Client: My target is a pyridoxamine 5'-phosphate oxidase family protein from Hyphomicrobiales.

Target sequence: MIVRELSKAECLAALSANRVAKLACARDNRPYVVPLFYAYADGWAYAFTMPGRKLDTMRTNPAVALLVEEATAGGWRSVVAEGPFEELPDRIGFKHQREHAWALLSRHADWWEPGALKPVRPPISDQSRHVFFRIHIETTSGREGVPE

Starting binder: SEEEAAEVRAEFERQAAAFLAEMAELARGVLDEEELEEVLEEAREDFEGFYKRFYGGEYGSMTAEQFLEALERYIEEYKRGFEEYLEEQRRRRQ

Folding the sequences together gives this model.
Amino acid sequence: MIVRELSKAECLAALSANRVAKLACARDNRPYVVPLFYAYADGWAYAFTMPGRKLDTMRTNPAVALLVEEATAGGWRSVVAEGPFEELPDRIGFKHQREHAWALLSRHADWWEPGALKPVRPPISDQSRHVFFRIHIETTSGREGVPE
Amino acid sequence: SEEEAAEVRAEFERQAAAFLAEMAELARGVLDEEELEEVLEEAREDFEGFYKRFYGGEYGSMTAEQFLEALERYIEEYKRGFEEYLEEQRRRRQ
């Protein structure tokens, strides 16, 4: 097995091709890592979450990372993407970005699990409990293992 | 540095104020005065939150250059959301 570094283009392609990542966030030197459904477009990873620990952590410390892994023919790839969290609240100024996030995430409706809360269109003054957010992908690093 | 941070804060305030003035102009003939005041106050809160989250607050991690670039894009995206909102208000009132 030979391990090589991925180019930035290869890292971004892996982000674009996947919909599930491991989100890493931290507060007060305490790490927290959970699965995250996301959609990548134009330098941003878009997602939603219910209120809870990951959201509170990211609101306090916006420095986050995503780990994406994929199996390849005879090998594997992994990509770490890092950058700041930005909440897309249910407010007028975020309407465009929330609708964009909704469109990207709903494009593959079959990706969310049965029984999981589906994203809802986030109109102004909607009482949905989903919180939309995005992560600005500022750095990437990736590796792959291939057969000799 | 303290001088660099002061310059970034001043530029942030300048751009935020200019954009709020633009919001008022865009809303002419669509929102009444009370409605306009509400959306402007909301925008002030959103912009201050953006500044504190990414630069000026306890956990702000962007460099001055990164922040100012991000601010320009934030304004552009905020404007698009506001324009879409205004278009919906025009339709409802016809």
């Amino acid at each position: 097995m030979i391990v090589r570094e991925l180019s930035k283009a290869e890292c971004l392609a892996a982000l674009s091709a996947n919909r599930v990542a491991k989100l890493a966030c931290a507060r007060d030197n305490r790490p927290y890592v959970v699965p995250l459904f996301y959609a990548y477009a134009d330098g941003w990873a878009y997602a939603f979450t219910m209120p809870g620990r990951k959201l509170d952590t990211m609101r306090t410390n916006p420095a986050v990372a995503l780990l994406v892994e994929e199996a390849t023919a005879g090998g594997w790839r992994s990509v770490v993407a890092e950058g700041p969290f930005e909440e897309l609240p249910d407010r007028i100024g975020f309407k465009h970005q929330r609708e964009h996030a909704w469109a990207l995430l709903s494009r593959h409706a079959d990706w969310w699990e049965p029984g999981a809360l589906k994203p809802v269109r986030p109109p102004i003054s909607d009482q949905s409990r989903h919180v939309f957010f995005r992560i600005h992908i500022e750095t990437t690093s990736g590796r792959e293992g291939v057969p000799e | 540095s303290e001088e660099e941070a002061a310059e970034v804060r001043a530029e942030f305030e300048r751009q935020a104020a200019a954009f709020l003035a633009e919001m008022a102009e865009l809303a002419r003939g669509v929102l009444d005065e009370e409605e306009l005041e509400e959306v402007l106050e909301e925008a002030r809160e959103d912009f201050e939150g953006f500044y504190k989250r990414f630069y000026g607050g306890e956990y702000g991690s962007m460099t001055a250059e990164q922040f100012l670039e991000a601010l320009e894009r934030y304004i552009e995206e905020y404007k698009r959301g506001f324009e879409e909102y205004l278009e919906e208000q025009r339709r409802r009132r016809q």

Consultant: All structures and outcomes here are computed, and none has been measured experimentally.

Client: Tell me plainly whether E42D+F54H+R73V+E84D helps or harms binding.

Consultant: It harms predicted binding badly, leaving no reliable pose. In the starting binder, E42 forms a salt bridge with target R91, F54 rests on target P84 and E86, and E84 meets target K95. Shorter acids may not reach as far, but no single mutation can be blamed.

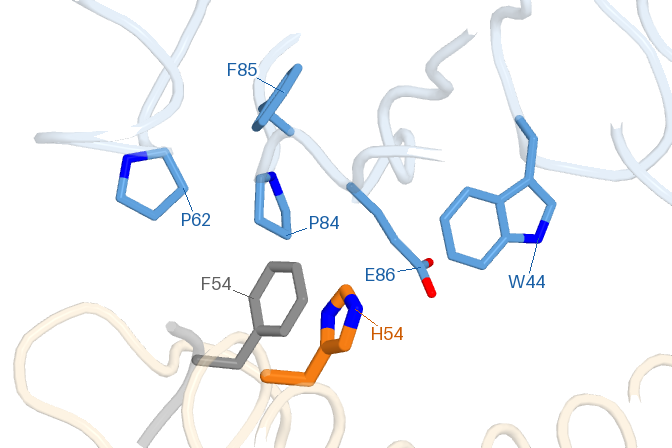
F54H near target P62, P84 and E86, with the old side chain gray, the new one orange and target residues blue. These views use one predicted model apiece and draw its polar contacts as dashes; the discussion ignores those that don't recur across predictions.

Client: I need something at least as good as the baseline. Does D46E+G49E+F82Y+E83L clear that bar?

Consultant: No, it is predicted to fall far short, with no dependable placement. Binder D46 pairs with target R91 and lies against F94, while binder F82 touches target I92. A longer acid or an added hydroxyl might fit poorly there.

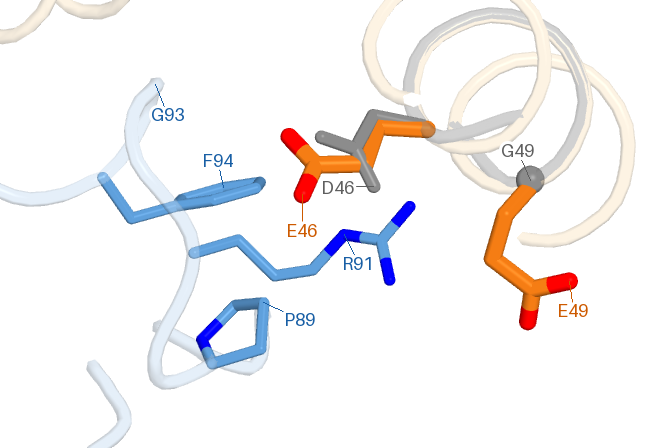
D46E+G49E overlaid on the baseline pose, near target R91 and F94.

Client: Does Y78L+G81A leave the target bound more firmly?

Consultant: No, far less firmly in the prediction, and the pose is uncertain. On the binder's third helix, Y78 covers target G93, and G81 grazes target I92, K95 and H96. Leucine may be a poor substitute for a flat ring against glycine.

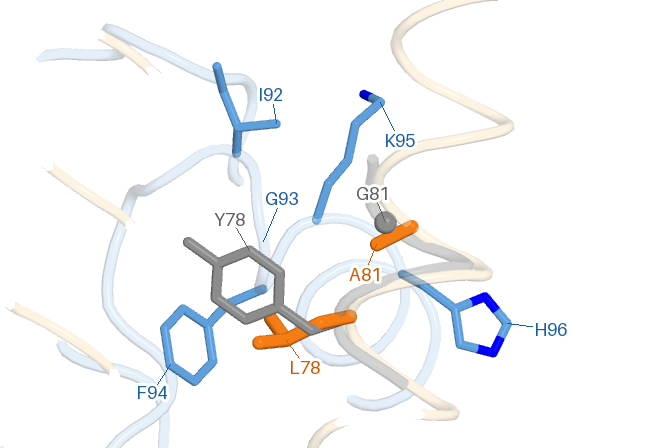
Y78L+G81A overlaid on the baseline pose, beside target I92 through H96.

Client: After E42K+D46S+F54W+E88R, does the binder attach better?

Consultant: No, it is expected to attach much less well, with no convincing pose. The binder loses acids that pair with target R91 and K95, and the new positive charges plausibly repel those residues. Tryptophan also adds bulk beside target P84.

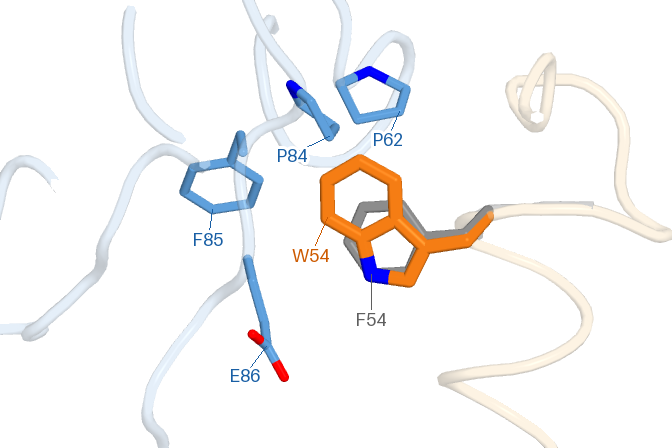
F54W overlaid on the baseline pose, near target P84 and E86.

Client: Does E42D+D46M impair binding?

Consultant: Yes, predicted binding is severely impaired, and no trustworthy arrangement emerges. Both original acids, on the binder's second helix, bridge to target R91. Shortening one while neutralizing the other may leave that arginine poorly held.

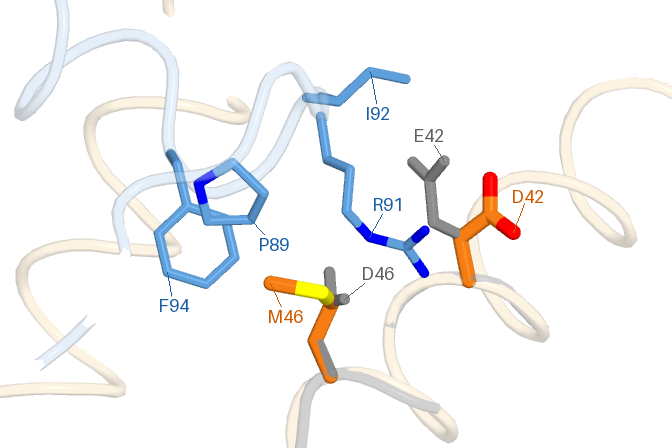
E42D+D46M overlaid on the baseline pose, near target R91 and F94.

Client: Could A24V+F54H+M62L+G81N cost the binder some grip?

Consultant: No, the predicted grip tightens, and this becomes the baseline. Where glycine barely reached the target, binder N81 hydrogen-bonds to the backbone of target G93, K95 and H96, and to Q97. An amide both donates and accepts hydrogen bonds, so it is the likeliest contributor, though not isolated. Binder H54 keeps target P84 but lets go of E86, L62 only brushes target E138, and V24 makes no lasting contact.

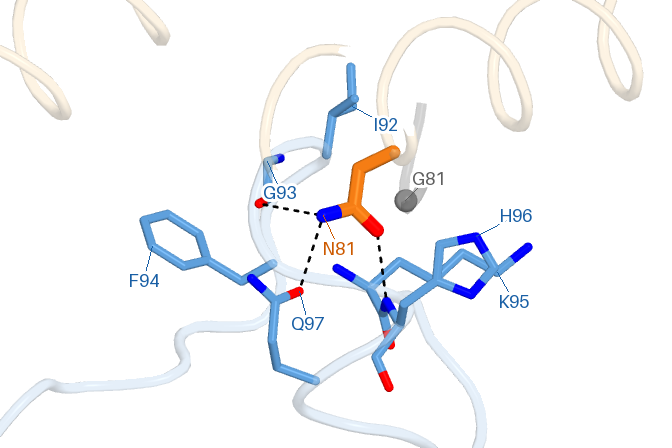
G81N beside target G93, K95, H96 and Q97.

Client: Does E45K+D46Y+R80Y+N81S help or harm?

Consultant: It does great harm in the prediction, which settles on no pose. The binder gives up salt bridges from E45 and D46 to target R91, and replaces R80, which lies on target H96. Serine may also be too short for all of asparagine's bonds.

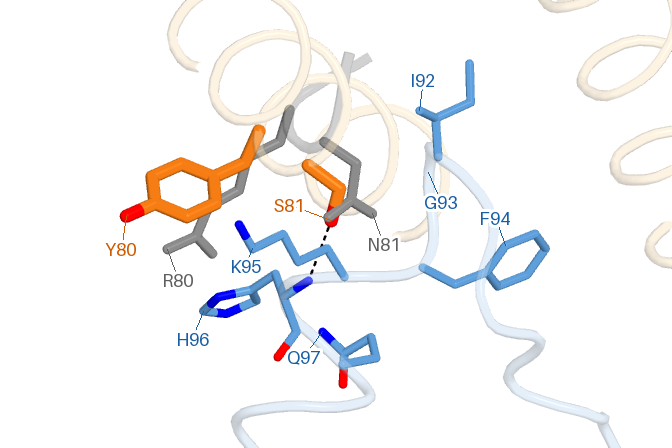
R80Y+N81S near target G93, H96 and Q97.

Client: Is Q66R+A70L+E84D+R93K at least as good as the baseline?

Consultant: Yes, it is predicted to surpass it, so these mutations carry forward. Binder L70 reaches target H136, which alanine did not, and binder H54 now touches H136 and hydrogen-bonds to target E138. The added packing may explain the gain. Binder D84 keeps glutamate's hydrogen bond to target H96, K93 has no stable contact, and R66 sits near target K8 despite their like charges.

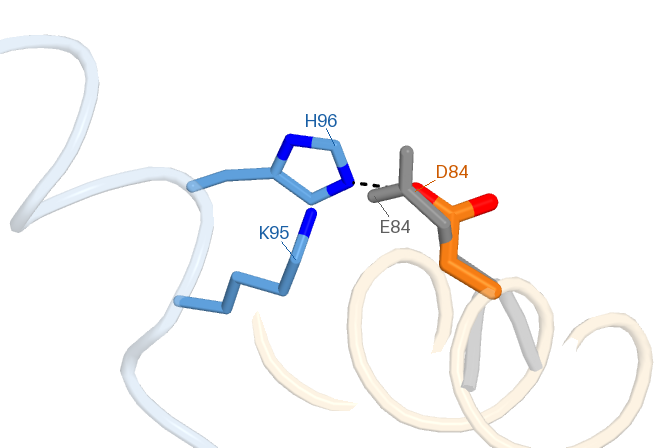
E84D near target K95 and H96.

Client: I'm curious whether R53Q+Y59E+E77D+Y78F holds the target more firmly.

Consultant: No, the modelled hold is far weaker and its geometry unresolved. Binder R53 lies across target P84 and E86, Y59 against target N61 and A63, and Y78 over target G93. Binder E77 bonds to target Q97 and R134, which aspartate may struggle to span.

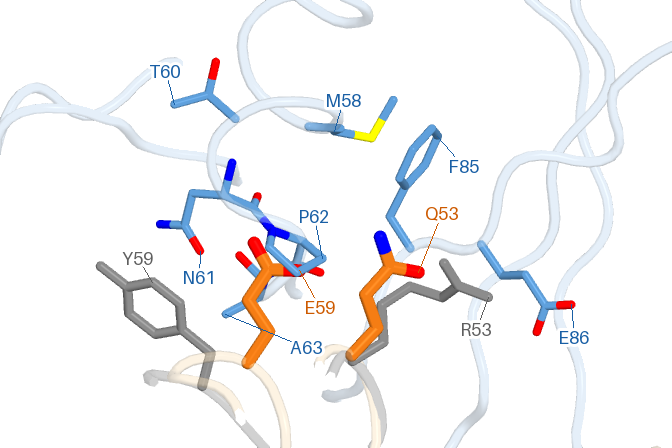
R53Q+Y59E overlaid on the baseline pose, near target N61, A63 and E86.

Client: Could you say whether the binder attaches better after D46I+K52E?

Consultant: Yes, it is predicted to attach far better, making this the baseline. Binder I46 gives up the salt bridge to target R91 but still rests on F94, and a branched hydrocarbon plausibly suits that ring better than an acid. Binder Y74 also gains a hydrogen bond to target E86. E52 has no steady contact, though its share cannot be separated out.

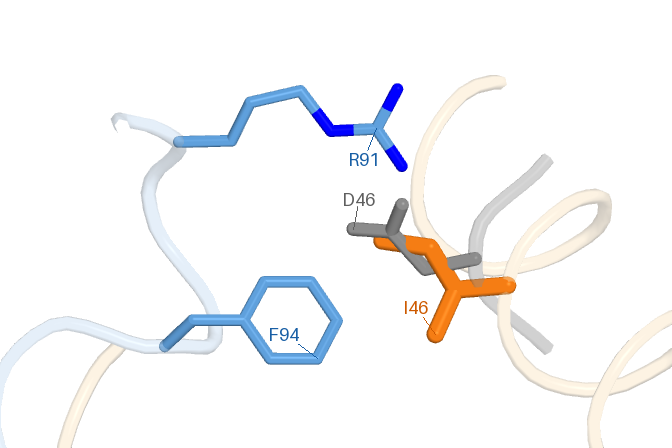
D46I near target R91 and F94.

Client: Is binding impaired by R53Y+R66L+R80K+F82R?

Consultant: Yes, heavily, according to a prediction that finds no credible pose. Binder R53 now forms a salt bridge with target E86, which tyrosine cannot replace. R80K alters the contact with target H96, and F82R puts charge near the hydrophobic target I92. Removing the like charge near target K8 does not rescue the set.

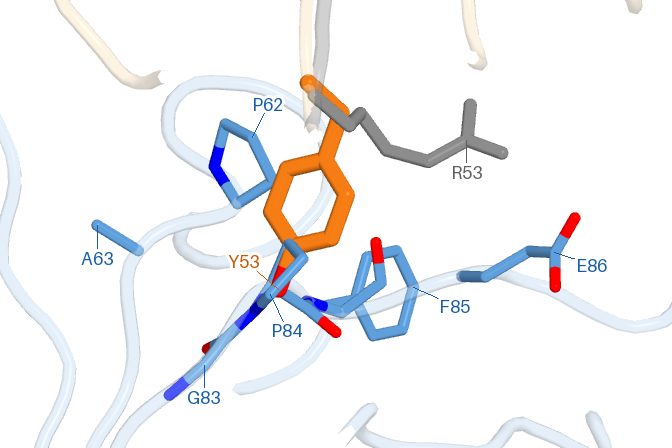
R53Y overlaid on the baseline pose, near target P62, P84 and E86.

Client: Could Y78W+N81S loosen the grip?

Consultant: Yes, the computed grip loosens, though the complex holds together. Binder W78 keeps target G93 and adds I92. Binder S81 still bonds to target G93, H96 and Q97, but loses the bond to the K95 backbone and the packing on F94 and H96. The smaller side chain probably fills this site less well, although tryptophan may share the blame.

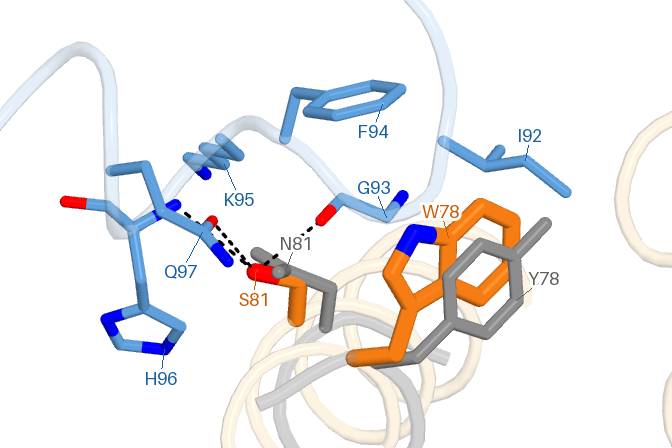
Y78W+N81S beside target I92 through Q97.

Client: Plainly, does Y74F+D84R help or harm?

Consultant: It harms predicted binding greatly, and the binder shifts. Lacking a hydroxyl, binder F74 loses the bond to target E86 and meets F94 instead. Binder R84 trades the bond to target H96 for a salt bridge with E99, beside the like-charged K95. Binder R53 also leaves target P62, P84 and E86, so the new contacts apparently fail to compensate.

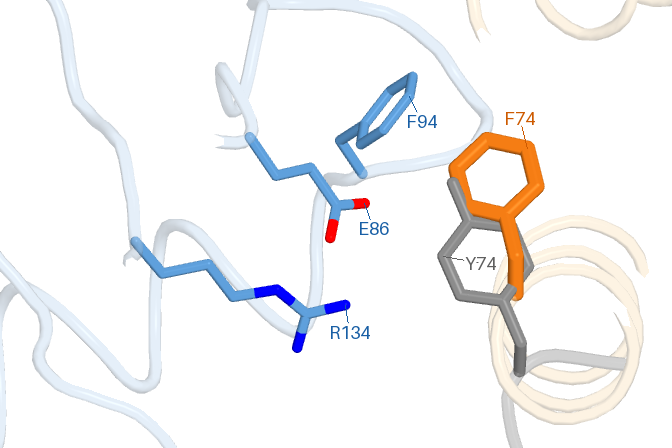
Y74F near target E86, F94 and R134.

Client: Does E42D+Y59D+L62F+Y85R measure up to the baseline?

Consultant: No, it falls well short in the prediction, without a believable pose. Binder Y59 rests on target A63, and Y85 on target I92, and charged replacements probably suit neither nonpolar partner. The mutations also shorten the acid facing target R91 and enlarge the residue against target H136 and E138.

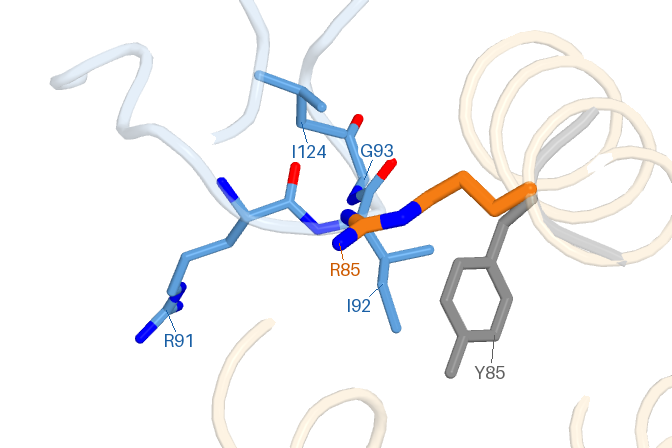
Y85R overlaid on the baseline pose, near target R91 and I92.

Client: Would R53M+N81L leave the target more firmly bound?

Consultant: No, binding is expected to be far less firm, with the placement in doubt. Both replacements are roughly the original size but nonpolar. Methionine cannot form a salt bridge with target E86, and leucine cannot hydrogen-bond to the target backbone around G93.

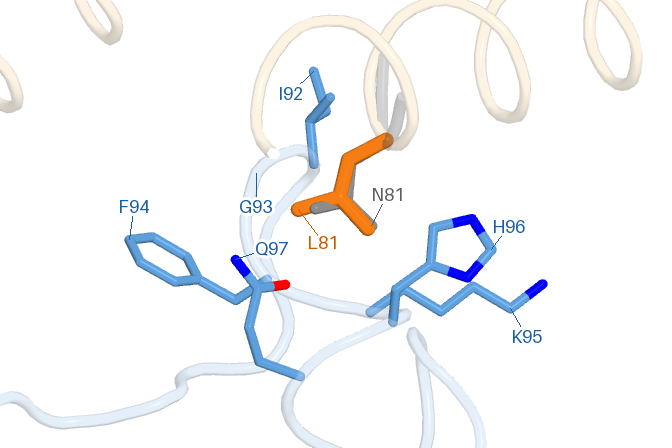
N81L overlaid on the baseline pose, beside target G93 through Q97.

Client: With E42D+H54F+E77K+Y78F, does it attach better than before?

Consultant: No, modelled attachment is much poorer, and no pose stands out. E77K turns the partner of target R134 into a like charge, a plausible cause. H54F also removes the hydrogen bond to target E138, while the other mutations alter side chains facing target R91 and G93.

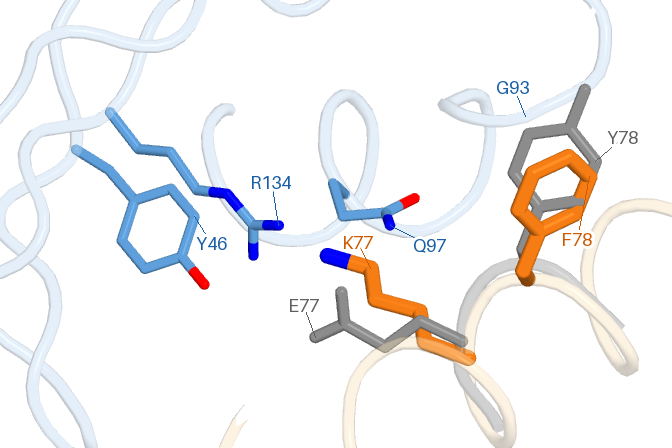
E77K+Y78F overlaid on the baseline pose, near target G93, Q97 and R134.

Client: Does L62H+E77G impair binding?

Consultant: Yes, predicted binding suffers greatly, and the docking is unreliable. Glycine removes the binder's links from position 77 to target Q97 and R134, and may weaken the helix. Histidine makes the binder's loop more polar where L62 lies against target H136 and E138.

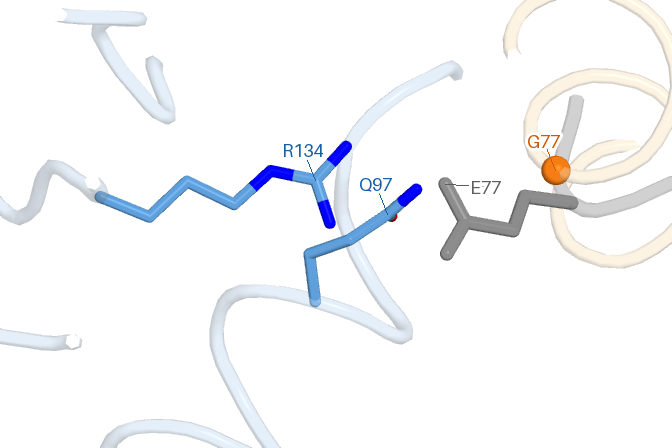
E77G near target Q97 and R134.

Client: Could I46Q+Y74R+N81H+F82I cost some grip?

Consultant: Yes, a great deal by prediction, with no well-defined pose. The binder loses its hydrocarbon against target F94 and its tyrosine against target E86. Histidine may be too bulky for asparagine's place along the target backbone. Binder F82 only skims target I92, so its replacement is harder to judge.

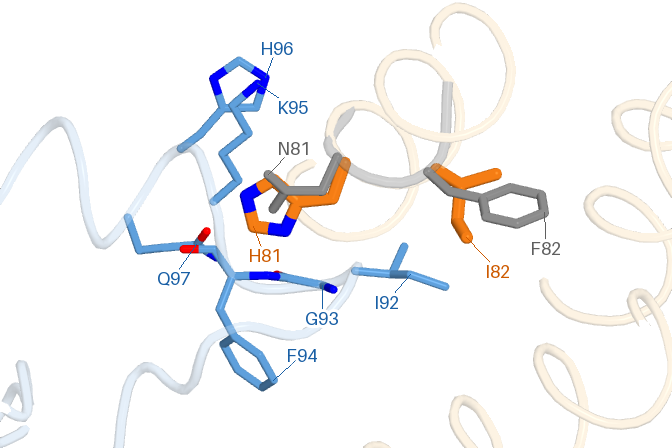
N81H+F82I overlaid on the baseline pose, beside target I92 through Q97.

Client: Which design is best overall?

Consultant: The baseline from the D46I+K52E round, predicted to bind far better than the start and with a confident interface. It carries A24V+D46I+K52E+F54H+M62L+Q66R+A70L+G81N+E84D+R93K.

Final sequence: SEEEAAEVRAEFERQAAAFLAEMVELARGVLDEEELEEVLEEAREIFEGFYERHYGGEYGSLTAERFLELLERYIEEYKRNFEDYLEEQRRRKQ

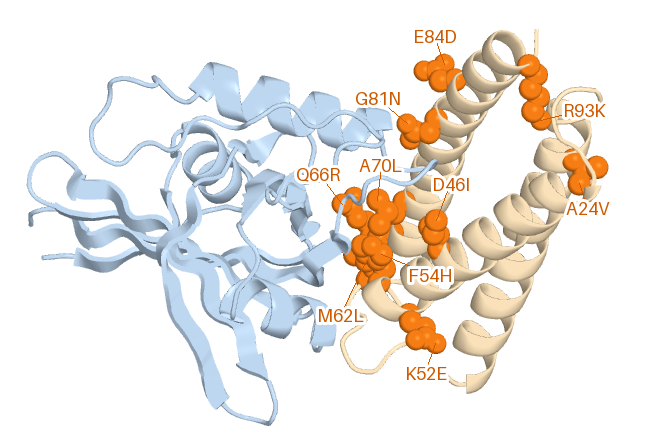
The final complex, target pale blue and binder pale orange, with side chains that differ from the start as orange spheres.

Client: What does this target want from a binder?

Consultant: Along the target's R91 to Q97 stretch, the predictions favor binder N81 bonding to the backbone, ringed by nonpolar contacts: I46 on target F94, Y78 on G93, and V39 and Y85 on I92. They favor acids at binder 42 for target R91, 77 for Q97 and R134, and 84 for H96.

On the target's strands, they favor binder R53 and Y74 bonding to E86, binder H54 bonding to E138, and leucines at binder 62 and 70 against H136.

They disfavor positive charges at binder 42, 77 or 84, shortening E42 or E77, and replacing R53, Y74, Y78 or N81. Since mutations always come in groups, each preference is an inference.